# An antibody interface on ribosomal protein L30

An arginine followed by two histidines, all in one loop, gives this site on the 50S ribosomal protein L30 of Gemmatimonadota its character. The binder is an antibody Fv. Every structure and binding effect described here is computed, and none has been measured.

Target sequence: MARNPVVGRQGPGHRAATIPAESEAKTLDVRQTRSSIGHPDTMRRTLRALGIRHHQQTVRVTNTESIRGMLYKVRHLIEVTPA

Starting design: VH: QVQLKESGPGILQPSQTLSLTCSFSGFSDSDLKEGPSWIRQPSGKGLEWLAHIYVTDRESYNPSLKSRLKISKDTSNNQVFLKITSVDTADTATYYCVQGGMQYWGQGTSVTVSS VL: DIVLTQSPGSLAVSLGQRATISCRASESVDYDGVNWLHWYQQKPGQPPKLLIYRASNRASGIPDRFSGSGSRTDFTLTINPVEADDVATYYCQQDVDDPDTFGAGTKLEIK

The two are predicted to dock like this:
Amino acid sequence: MARNPVVGRQGPGHRAATIPAESEAKTLDVRQTRSSIGHPDTMRRTLRALGIRHHQQTVRVTNTESIRGMLYKVRHLIEVTPA
Amino acid sequence: QVQLKESGPGILQPSQTLSLTCSFSGFSDSDLKEGPSWIRQPSGKGLEWLAHIYVTDRESYNPSLKSRLKISKDTSNNQVFLKITSVDTADTATYYCVQGGMQYWGQGTSVTVSS
Amino acid sequence: DIVLTQSPGSLAVSLGQRATISCRASESVDYDGVNWLHWYQQKPGQPPKLLIYRASNRASGIPDRFSGSGSRTDFTLTINPVEADDVATYYCQQDVDDPDTFGAGTKLEIK
Repeated sequence: MARNPVVGRQGPGHRAATIPAESEAKTLDVRQTRSSIGHPDTMRRTLRALGIRHHQQTVRVTNTESIRGMLYKVRHLIEVTPA
Repeated sequence: QVQLKESGPGILQPSQTLSLTCSFSGFSDSDLKEGPSWIRQPSGKGLEWLAHIYVTDRESYNPSLKSRLKISKDTSNNQVFLKITSVDTADTATYYCVQGGMQYWGQGTSVTVSS
Repeated sequence: DIVLTQSPGSLAVSLGQRATISCRASESVDYDGVNWLHWYQQKPGQPPKLLIYRASNRASGIPDRFSGSGSRTDFTLTINPVEADDVATYYCQQDVDDPDTFGAGTKLEIK
């Protein structure tokens, strides 16, 4: 059985999110921009734990080390901007 | 083995503040990241979601009750709390603490607001 | 708020027969290809117990005579065959959007 290919992941408009350093922003806006279909359930659980329950929802989080770890886990499904 | 236990005052009078405590243990980190919720159920009636607190410390409330609710947590003691201000007889119910996205429920604590 | 309407409010079913319980959502509970609609069983004096999560997945320890189906706004819990131990109230619940909401419940009795 073929694995789900990572199509467009390396394309210009389809990169993993860059998570600003704490020195660049104390607070971040996080939005899910890609579907979690075909991804492990742990990534869906991480999105929900961050407070993102549906596509295009933006949540504001504090740029702590713990939160950065969670964002890193789902970096290919989200967009992160300084808030 | 996971454990959830609610505790509360049992009986209150109207206008008082209801304070509830949920103590928990044995949960995996992934279940704890879901964050806890409070649900209530008046005797013989349906279930009503009250509040949730996220791992990010954001709080979410039932909008019809939001002005009277406060959820909080004490991570070092594995506890989560709910306060409901200005209670009346309509707040009489069994109150449940839940974890793991409502997979795990406590036994509930009965609260009666007597007039 | 997403309103969940369960039907019927109660039903009586003979042992060994099929019970069918409906839950209709006022808005789609489909997000990202997943239907965030769950089913619980509650017996008197006990907390609710999760039966089915995300429309069709049995929770751990739930026998396969319990099944869930449906998508978007229309969902069904099926119990086949019904056993005496199934006398309870059944609730659907959604967590696709805040606030989390429950249906009003369906009481199942053995006739």

Binder residues carry H: for the heavy chain or L: for the light chain, numbered sequentially along each chain; target residues have no prefix. The loop arginine, R53, initially pairs with L:D98 and L:D100. Other salt bridges join H:E34 to R45, L:D95 to R48 and L:R54 to D41, while CDR-H2 covers a largely nonpolar patch. Each step edits the current lead, at first the starting design, and is compared with it.

## The nonpolar patch and the target's loops

The first step combines T to Y at position H:56 with D to V at position L:32, and is predicted to destabilize the complex severely. H:T56 sits against L50, V61 and I67, while L:D32 in CDR-L1 hydrogen-bonds to Q32, S35 and S36. The variant cannot be placed reliably. Tyrosine may be too bulky, and valine's side chain cannot hydrogen-bond, but the effects are inseparable.

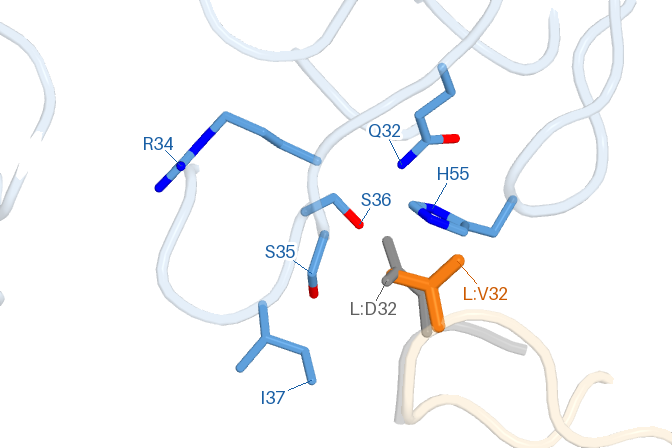
D to V at position L:32, laid onto the earlier pose near Q32, S35 and S36, with the old side chain gray, the new one orange and target residues blue. These views use one predicted model apiece and draw its polar contacts as dashes; the text follows the consensus of the predictions, so the two can differ.

Y to D at position H:54, together with V to E at position L:96, underperforms badly in silico. H:Y54 rests on G51, and L:V96 in CDR-L3 only grazes R53 and H54. No trustworthy arrangement emerges, so extra negative charge is evidently not enough, even near an arginine.

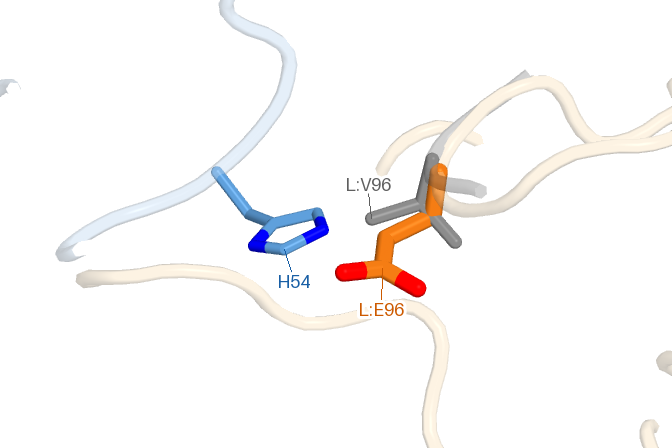
V to E at position L:96, laid onto the earlier pose beside H54.

## CDR-H1 and CDR-L1

K to Y at position H:33 is predicted to stabilize the complex. The lysine in CDR-H1 lies close to the similarly charged K73, whereas tyrosine hydrogen-bonds to it. Replacing repulsion with a polar contact plausibly explains the gain, and this variant becomes the current lead.

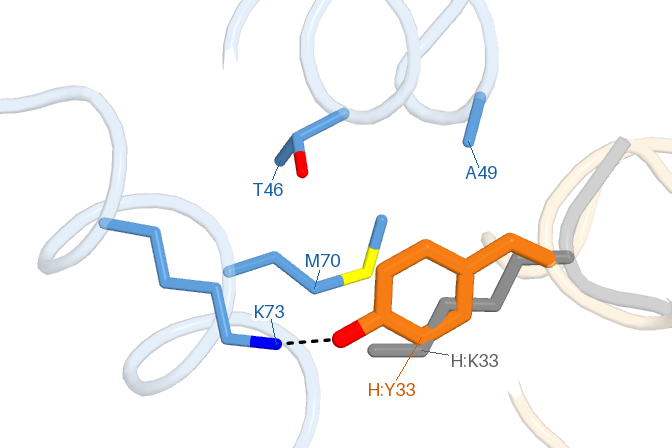
K to Y at position H:33, with T46, A49, M70 and K73.

Next, V to G at position L:34 is computed to be unfavorable. Valine merely brushes R44, and glycine makes no lasting contact. Nearby, L:Y31 loses its hydrogen bond to the H54 backbone, suggesting that valine helps shape CDR-L1.

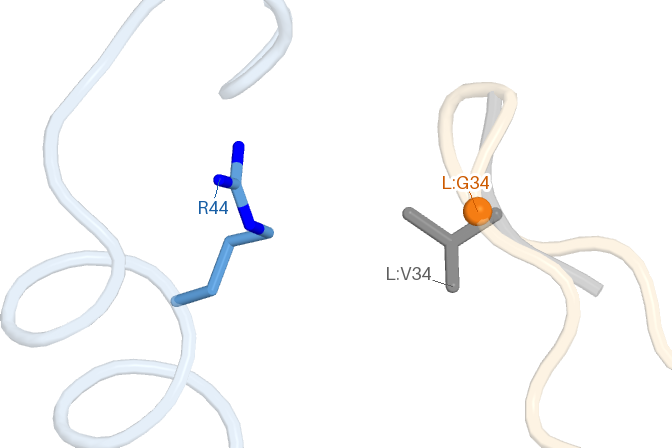
V to G at position L:34, beside R44.

With D to N at position L:32 and D to S at position L:100, the design is predicted to bind much more weakly. These edits remove the charges facing the S35–S36 loop and R53, respectively. The resulting placement is too uncertain to show which matters more.

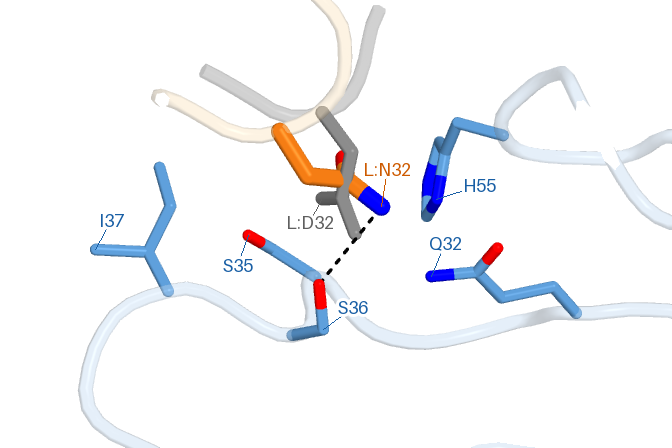
D to N at position L:32, with Q32, S35, S36 and H55.

## Around G51 and R44

R to D at position H:58 proves strongly unfavorable in the calculation. In the current lead, this CDR-H2 arginine hydrogen-bonds to the G51 backbone; the variant has no dependable docking geometry. Aspartate is shorter and cannot donate to a backbone carbonyl, which may explain the loss.

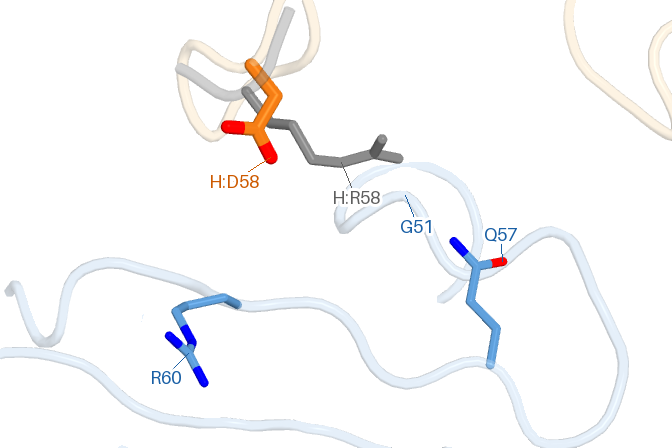
R to D at position H:58, with G51, Q57 and R60.

V to S at position L:34 underperforms in silico. Serine skims R44 much as valine does. Elsewhere, L:D32 gains a hydrogen bond to H55 but loses its packing on S36, and H:V55 and H:T56 ease away from A49 and I67. Since glycine also fares worse, valine's branched, nonpolar side chain may support the wider fit.

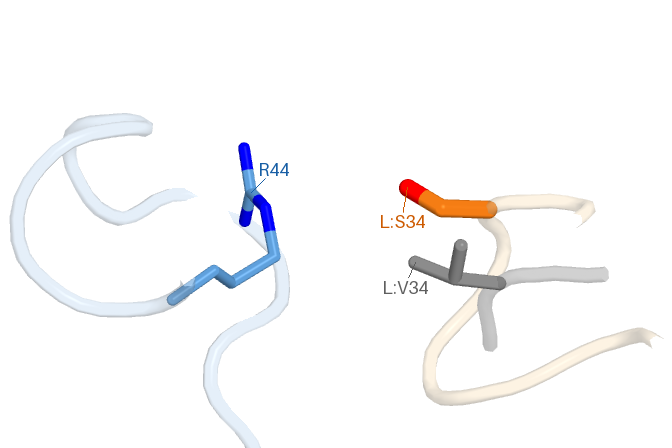
V to S at position L:34, beside R44.

## The light chain against R48, R53 and H54

A step pairing W to Y at position L:36 with D to H at position L:97 outperforms the current lead in silico. At framework position L:36, tyrosine lies against R48 as tryptophan did. In CDR-L3, histidine retains aspartate's packing and hydrogen bond with H54 and adds a bond to the R53 backbone. Meanwhile, H:Y33 trades its K73 bond for one to T46 and settles against T46 and A49. Neither edit can take sole credit, and both are carried forward.

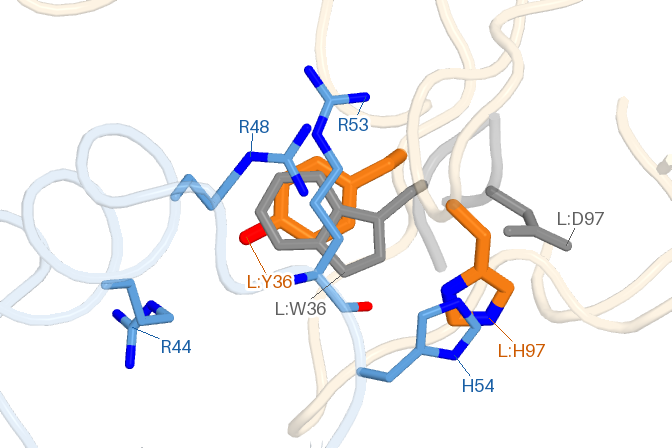
D to H at position L:97 and W to Y at position L:36, with R44, R48, R53 and H54.

R to T at position L:54, made alongside H to W at position L:97, is predicted to destabilize the complex greatly. The first removes the CDR-L2 charge that pairs with D41; the second puts a much larger ring against R53 and H54. Either could be responsible, as the model finds no convincing fit.

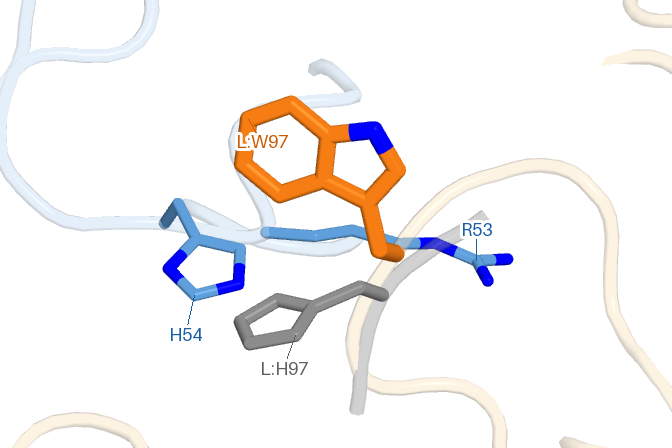
H to W at position L:97, with R53 and H54.

## The helix bearing R45

S to E at position H:30 leaves predicted binding essentially unchanged. Glutamate keeps this CDR-H1 position's backbone hydrogen bond to R45 and adds a salt bridge. R45 already pairs with H:E34, so another acid may offer little beyond the cost of shedding its water. Serine stays.

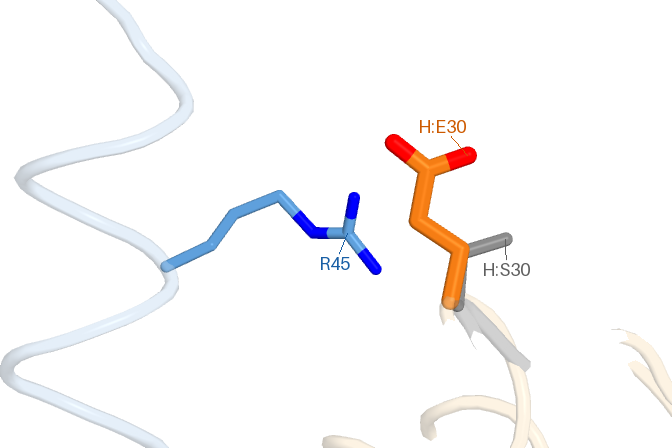
S to E at position H:30, beside R45.

The design carrying Y to Q at both position H:33 and position L:36 is predicted to bind more weakly. H:Q33 still touches A49 and M70 but loses T46, and L:Q36 makes only glancing contact with R44 and R48. L:H97 also loses its R53 backbone bond, although L:D32 gains contact with I37. Flat rings probably cover these helical surfaces better than flexible amides, though their separate contributions are unknown.

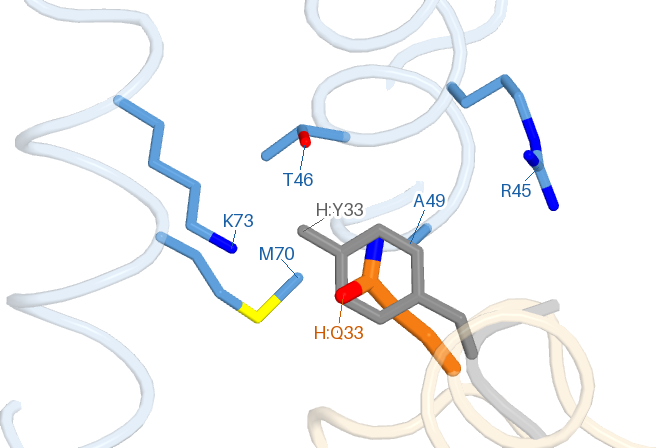
Y to Q at position H:33, with R45, T46, A49 and M70.

## The R53–H55 loop and its neighbors

H to N at position L:97 is computed to be unfavorable. Asparagine preserves the H54 contacts but, like the original aspartate, lacks the bond to the R53 backbone. H:Y33 also lets go of T46, and H:T56 of I67. Histidine's size and bonding geometry may therefore help seat both chains.

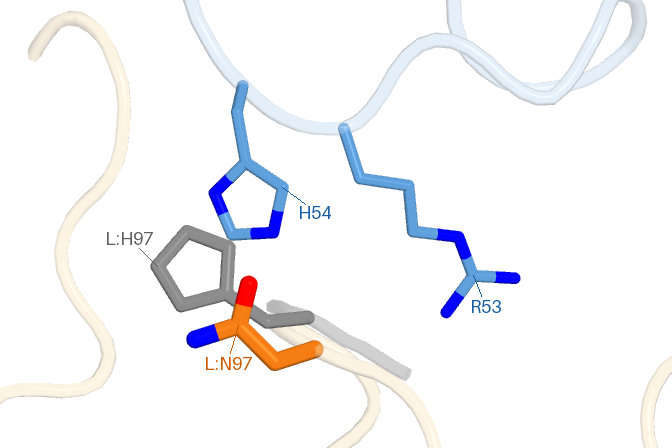
H to N at position L:97, with R53 and H54.

After D to N at position L:100, the design is predicted to bind more tightly and becomes the current lead. The salt bridge to R53 disappears, and asparagine has no persistent target contact. L:D95 loses its backbone bond to R53, while H:Y54 now packs against that arginine. With L:D98 still supplying a countercharge, R53 may be better served by an aromatic neighbor than by another acid. This also casts suspicion on L:N32 in the earlier paired edit, although serine at L:100 is never tested alone.

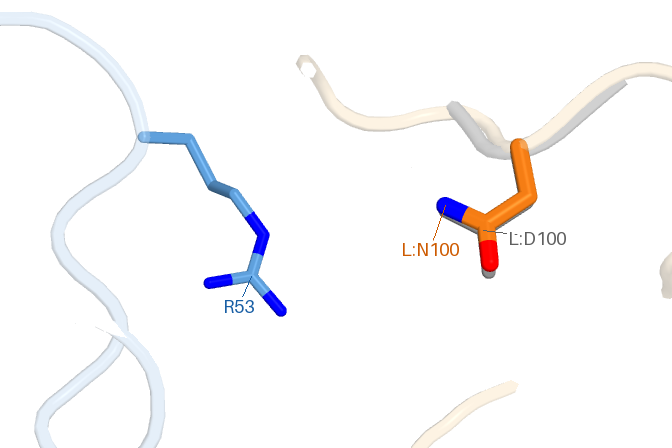
D to N at position L:100, beside R53.

Lengthening a side chain, D to E at position L:32, is predicted to destabilize the complex. Glutamate keeps the hydrogen bonds to Q32 and S36 and reaches I37, but loses the S35 bond and its hold on H55. L:D95 regains its bond to R53 as L:H97 loses its own. Since the charge is unchanged, aspartate's shorter reach seems to be what fits.

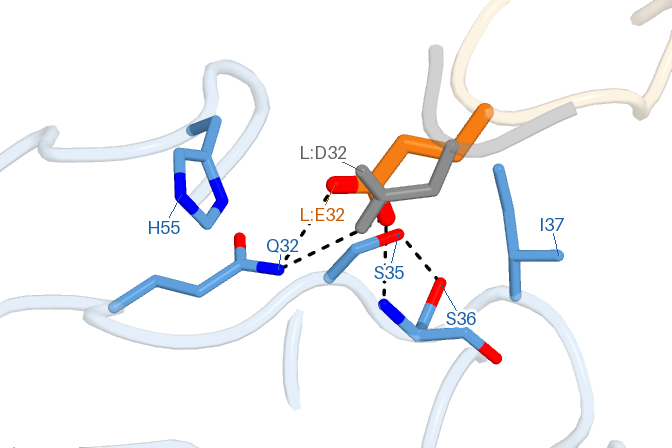
D to E at position L:32, with Q32, S35, S36, I37 and H55.

Y to Q at position L:31, combined with H to Y at position L:97, underperforms by a wide margin in silico. L:Y31 lies along R53, H54 and H55, hydrogen-bonding to Q32 and the H55 backbone, and L:H97 grips the same loop. The variant's position is unresolved, so the lost ring at L:31 cannot be distinguished from possible crowding at L:97.

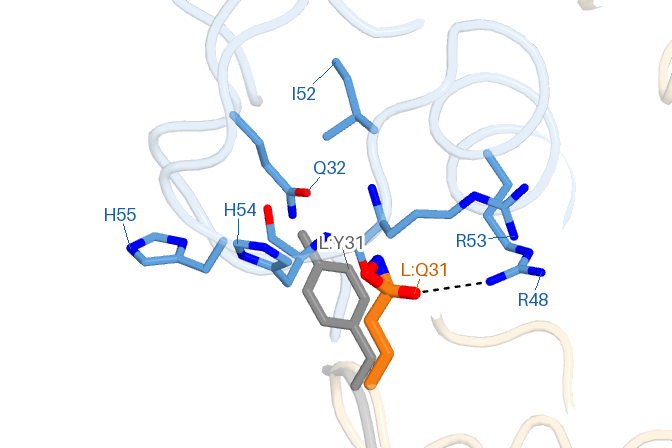
Y to Q at position L:31, with Q32, R53, H54 and H55.

## The whole interface

The best design carries H:Y33, L:Y36, L:H97 and L:N100. It is predicted to bind far more tightly than the starting design, with moderate confidence in the modelled interface.

Final design: VH: QVQLKESGPGILQPSQTLSLTCSFSGFSDSDLYEGPSWIRQPSGKGLEWLAHIYVTDRESYNPSLKSRLKISKDTSNNQVFLKITSVDTADTATYYCVQGGMQYWGQGTSVTVSS VL: DIVLTQSPGSLAVSLGQRATISCRASESVDYDGVNYLHWYQQKPGQPPKLLIYRASNRASGIPDRFSGSGSRTDFTLTINPVEADDVATYYCQQDVHDPNTFGAGTKLEIK

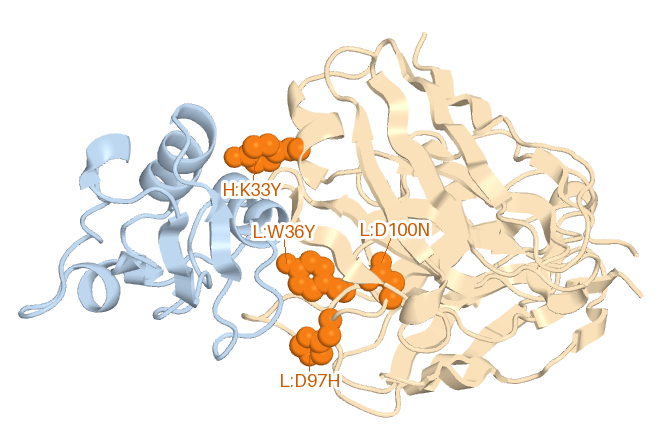
The whole final complex, with the target pale blue, the binder pale orange and side chains that differ from the start as orange spheres.

The predictions favor a binder that meets this basic surface with rings and precisely placed polar groups. Single edits support tyrosine at H:33 against the helices, arginine at H:58 for the G51 backbone, a short acid at L:32 for Q32 and the serine loop, valine at L:34, histidine at L:97 for R53 and H54, and neutral asparagine at L:100.

Paired edits give less direct support for aromatics at L:31, L:36 and H:54, a compact residue at H:56 on the nonpolar patch, and a positive charge at L:54 opposite D41. H:E34, L:D95 and L:D98 supply partners for R45, R48 and R53, but are never varied.

The predictions discourage a positive charge beside K73, a longer acid at L:32, glycine or serine at L:34, and possibly larger rings at L:97. Adding acids to arginines that already have a partner brings no computed advantage.